# A nanobody interface on a Vulcanimicrobiota cytoplasmic protein

The nanobody covered a patch of β-strands on a cytoplasmic protein from a Vulcanimicrobiota bacterium, together with an acidic loop and a short helical segment. This surface mixed aromatic and aliphatic side chains with charged ones. All structures, and all judgements of whether a replacement strengthened, weakened or maintained binding, came from computation rather than experiment.

Target sequence: MSVRFVSEPLLAAGAEYVTSPALSQGEPLLPRRFRWRNEELTIAEVTSTRRSTKDDRGDEYLAKHWYEVRLADGRDALIYFDRKVKRGVPRWWLYSIRSAD

Starting nanobody sequence: QVQLQESGGGLVQAGDSLRLSCAASGRIFSVISMGWFRQAPGKEREFVAGIYLNSGRTHYADFVKGRFTISRDNVKNTVYLQMNSLKPEDTAVYYCAAQDLRDFRGGSGGYAYWGQGTQVTVSS

Residues were numbered sequentially along each chain, without an antibody scheme. Initially, the binder's CDR1 loop lay against target residues including Val3, Phe5 and Tyr95, CDR2 met Glu60 and Tyr61, and CDR3 reached Arg50, Trp66 and Glu68. Each design was made from, and compared with, the best so far, termed the reference.

## The polar edges of CDR3 and CDR2

The replacement D103T in CDR3 improved predicted binding and was carried forward. Asp103 had no stable partner, whereas threonine grazed target Arg50. Binder Ile32 also exchanged a backbone hydrogen bond to target Tyr61 for one to Tyr95 and settled against Trp66 and Tyr95, so the benefit may have been indirect.

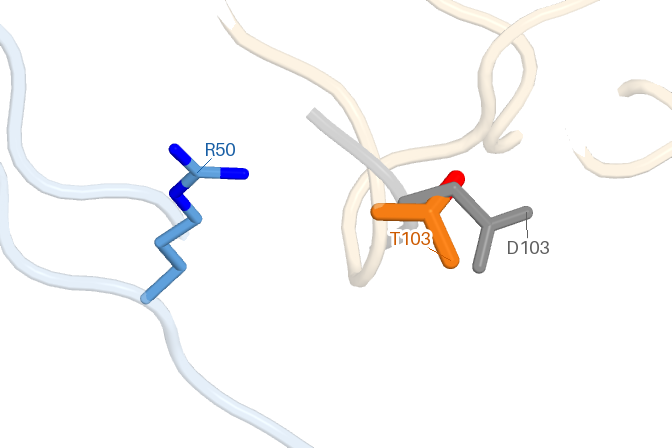
D103T beside target Arg50, with the old side chain in gray, the new one in orange and the target in blue. In every panel, a dashed line is a polar contact in that particular model; the description keeps to bonds found in a majority of the models.

With Y52F in CDR2, the modelled interaction became weaker. Both rings rested on target Tyr61, but binder Ile32 lost its backbone bond to target Tyr95, and binder Arg105 approached the similarly charged target Arg50. Removing the hydroxyl may have disturbed the seating of neighbouring loops.

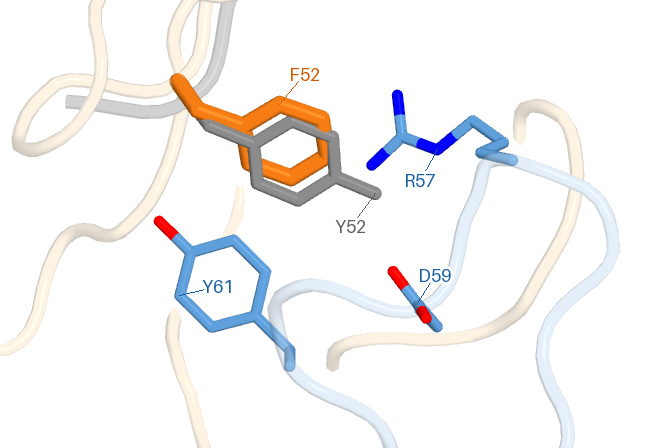
Y52F with target Arg57, Asp59 and Tyr61.

R57K in the binder's CDR2 was predicted to be harmless. Lysine formed a salt bridge with target Glu60, which arginine had only brushed, but the pairing brought no overall advantage and was not kept.

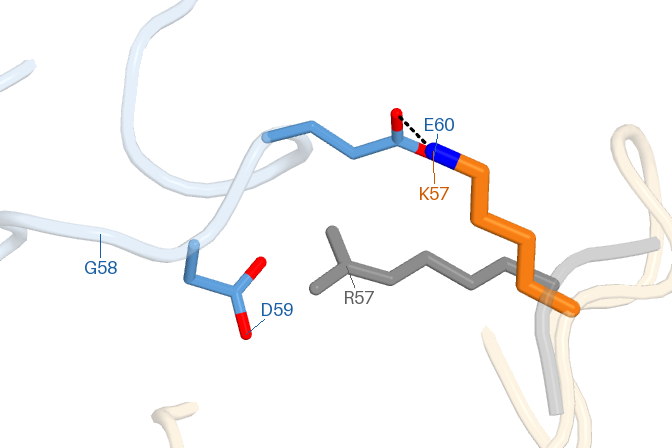
R57K near target Gly58, Asp59 and Glu60.

## Contacts around target Tyr61 and Tyr95

Combining N54F and F104Q left predicted binding essentially unchanged, and the reference stood. Phe54 traded asparagine's hydrogen bond to target Tyr61 for broader packing that included Trp66 and Tyr80. Gln104 hydrogen-bonded to target Tyr61 but gave up phenylalanine's contacts with Arg50, Leu62 and Trp66. The binder shifted position, and gains may have offset losses.

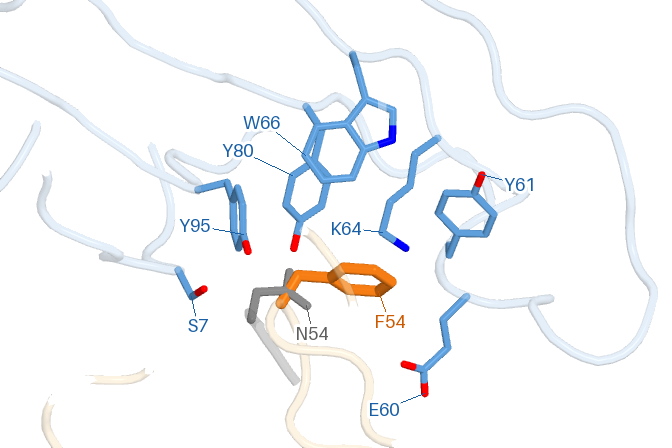
N54F among target residues including Tyr61, Trp66, Tyr80 and Tyr95.

I32P together with R57S was expected to hurt severely. No reliable binding arrangement emerged, so new contacts could not be assigned. Ile32 had packed against target Trp66 and Tyr95 and bonded to the latter through its backbone, while binder Arg57 had merely skimmed target Glu60. Proline, which restricts the backbone and lacks an amide hydrogen, was the likelier cause, although it was not tested alone.

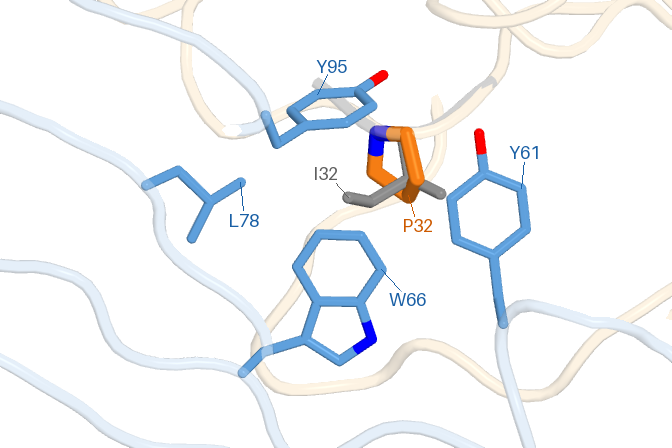
I32P with target Tyr61, Trp66, Leu78 and Tyr95.

The design carrying N54T and R102L had greatly reduced predicted binding and could not be placed with confidence. Asn54 had hydrogen-bonded to target Tyr61 and lain against Tyr95, while Arg102 had lightly touched a polar patch including target Ser48 and Glu68. Branching at position 54 or loss of charge at 102 could each have contributed.

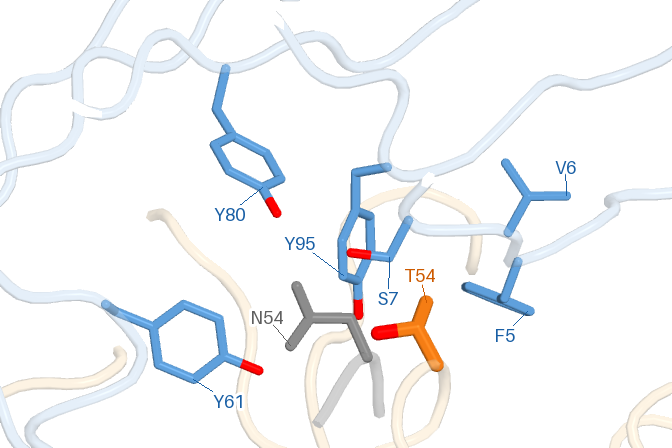
N54T near target residues including Ser7, Tyr61 and Tyr95.

## CDR3 against target Arg50 and Trp66

L101V was predicted to be helpful and entered the reference. Valine preserved the backbone hydrogen bond to target Arg50 and the contacts with Trp66 and Leu78, while packing against Glu68 instead of Arg50. The shorter side chain may have fitted the strand surface more closely, even though binder Asp100 now lay near the acidic target Glu68.

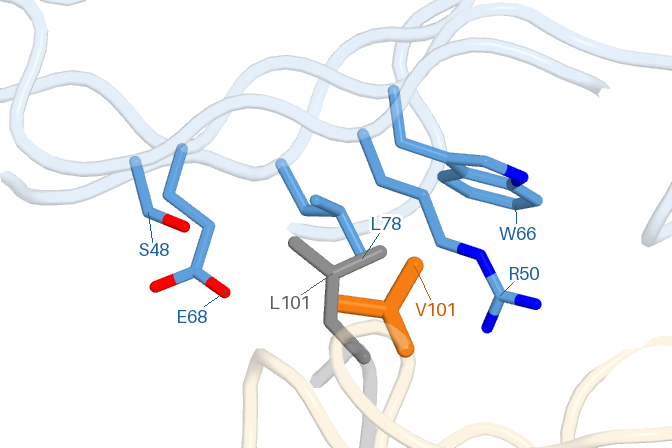
L101V with target Ser48, Arg50, Trp66, Glu68 and Leu78.

When Y52I and F104I were introduced together, the modelled interaction became far weaker, with no dependable placement of the binder. Both original rings had contacted target Tyr61; Tyr52 had also hydrogen-bonded to target Asp59, and Phe104 had lain against target Arg50 and Leu62. Isoleucine probably could not reproduce these broad aromatic contacts, though the two effects were not separated.

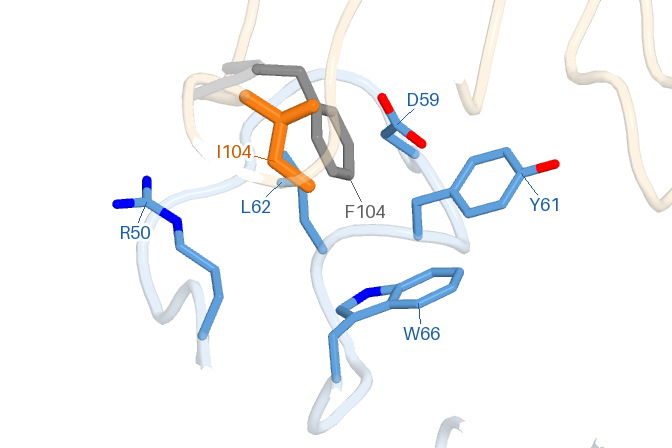
F104I with target Arg50, Asp59, Tyr61, Leu62 and Trp66.

Pairing V101L with F104W reduced predicted binding. Both positions lost their backbone hydrogen bonds to target Arg50, and tryptophan retained only Tyr61 as a partner. Binder Ile32 also lost its hold on target Trp66 and Tyr95. The larger ring may have displaced the loop, but the design also undid the earlier valine replacement.

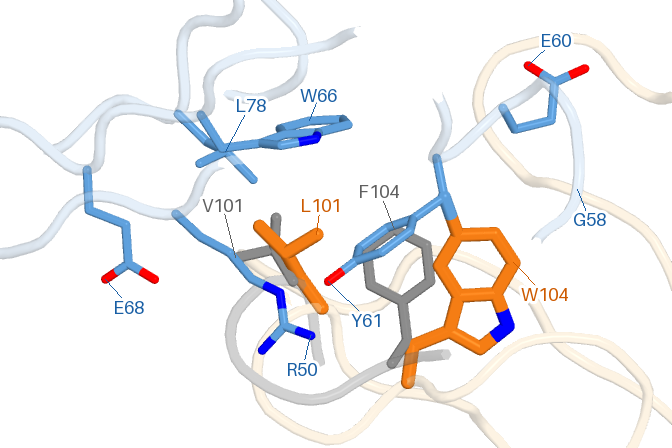
F104W and V101L near target residues including Arg50, Tyr61, Trp66 and Leu78.

V101I made no appreciable difference to predicted binding, and valine stayed. Isoleucine no longer packed against target Glu68 but maintained the backbone bond to Arg50 and the contacts with Trp66 and Leu78, suggesting room for an extra carbon.

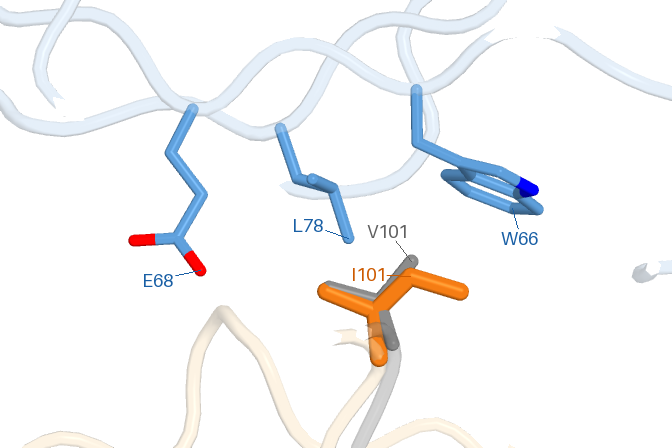
V101I beside target Trp66, Glu68 and Leu78.

## The target's N-terminal strand and the CDR3 contacts

N54D combined with S108R was expected to help greatly, and both replacements were retained. Asp54 kept asparagine's contacts with target Ser7 and Tyr95 and added packing and a hydrogen bond with Tyr61. Neither residue at position 108 had a persistent partner. A carboxylate accepts hydrogen bonds well from serine and tyrosine hydroxyls, which offered a plausible explanation, although an indirect contribution from Arg108 remained possible.

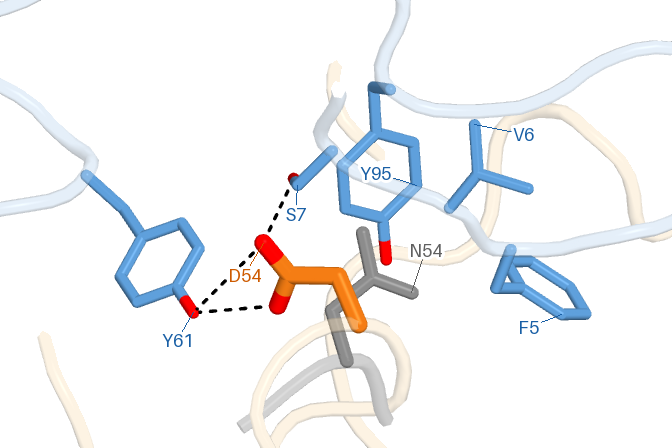
N54D with target Phe5, Val6, Ser7, Tyr61 and Tyr95.

On this reference, V101L alone left the modelled interaction about as strong and was not adopted. Leucine kept the backbone bond to target Arg50 and the packing against Trp66 and Leu78, but not Glu68. Binder framework residues Asn74 and Asn77 gained hydrogen bonds to the target backbone at Phe5 and Val3. Valine's earlier advantage thus appeared to depend on the surrounding sequence.

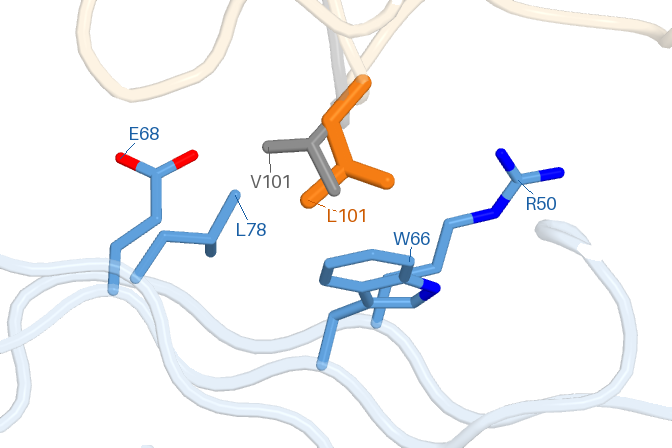
V101L beside target Arg50, Trp66, Glu68 and Leu78.

I28L and F104Y together strengthened the modelled interaction and became the reference. Leu28 kept isoleucine's contact with target Val3 but lost Phe5. Tyr104 preserved the backbone bond to target Arg50 and the contacts with Tyr61 and Leu62, while adding a hydrogen bond to Asp59. Binder Arg102 also gained a bond to target Ser48. The new hydroxyl seemed well suited to the acidic loop, but neither replacement was isolated.

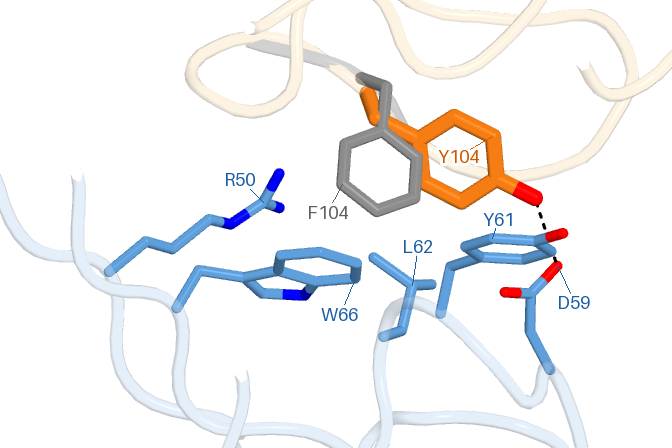
F104Y with target Arg50, Asp59, Tyr61, Leu62 and Trp66.

L53R in CDR2 was predicted to be very harmful. Arginine lay against target Phe5 as leucine had, so the local contacts did not explain the size of the effect. Elsewhere, binder Arg27 lost its salt bridge to target Glu68, and binder Arg27 and Arg105 approached target Arg98 and Arg50, respectively, suggesting a less favorable arrangement of charges.

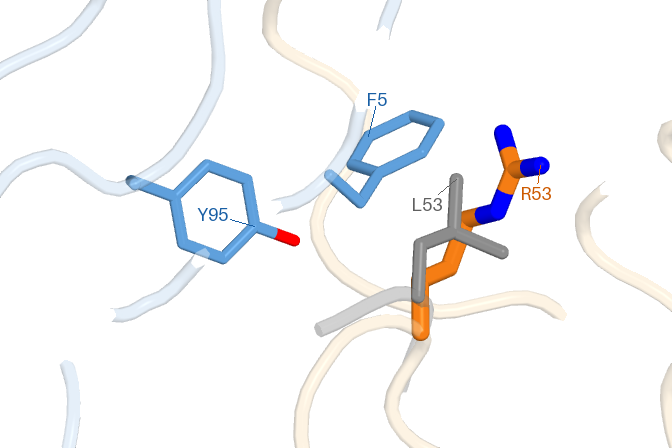
L53R beside target Phe5 and Tyr95.

With L53G and R102G, predicted binding fell sharply. Leucine's packing against target Phe5 dwindled to a glancing contact, and position 102 lost its hydrogen bond to target Ser48 and its salt bridge to Glu68. Either missing side chain, or the flexibility of glycine, could have been responsible.

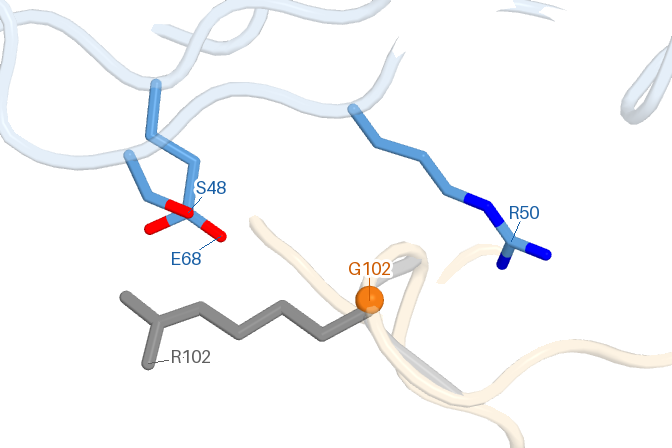
R102G near target Ser48, Arg50 and Glu68.

The reversions D54N and Y104F made the modelled interaction much weaker. Asn54 kept the same partners as aspartate, whereas Phe104 lost the hydrogen bond to target Asp59, and binder Arg102 lost its bond to target Ser48. Because Leu28 and Arg108 remained, the result supported a role for the charge at 54, the hydroxyl at 104, or both.

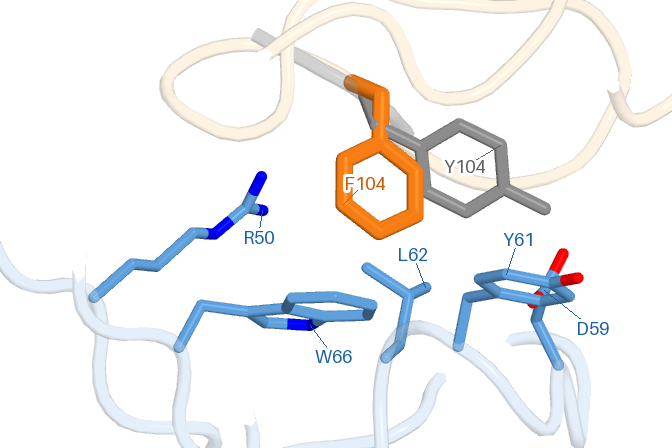
Y104F with target Arg50, Asp59, Tyr61, Leu62 and Trp66.

## The interface as a whole

The best design carried I28L, N54D, L101V, D103T, F104Y and S108R. Its interface was confidently modelled, and its predicted binding was greatly improved over the start.

Final nanobody sequence: QVQLQESGGGLVQAGDSLRLSCAASGRLFSVISMGWFRQAPGKEREFVAGIYLDSGRTHYADFVKGRFTISRDNVKNTVYLQMNSLKPEDTAVYYCAAQDVRTYRGGRGGYAYWGQGTQVTVSS

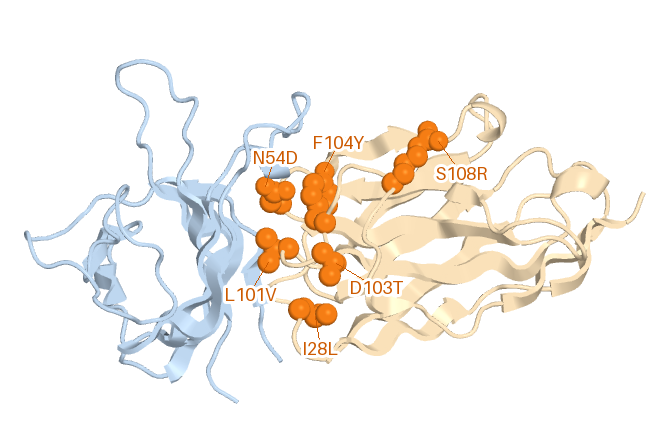
The final complex, with the target in pale blue, the binder in pale orange and side chains differing from the start as orange spheres.

The predictions favored a hydrophobic CDR1 with an available backbone: Phe29 lay across the strands and bonded to target Ser96, while Val31 and Ile32 bonded to target Tyr95. In CDR2, they favored tyrosine at 52 against target Tyr61, leucine at 53 against target Phe5, and probably aspartate at 54 between target Ser7 and Tyr61. In CDR3, they favored threonine over aspartate at 103 and an aliphatic residue at 101 against target Trp66 and Leu78. Paired replacements also pointed to arginine at 102 for target Ser48 and Glu68, and tyrosine at 104 for target Asp59 and Tyr61, with the backbone at 101 and 104 bonded to target Arg50.

The predictions argued directly against phenylalanine at 52 and arginine at 53. Less certainly, because they were tested only in pairs, they discouraged proline at 32, threonine at 54, isoleucine at 52 or 104, tryptophan at 104, and removal of the Leu53 or Arg102 side chains.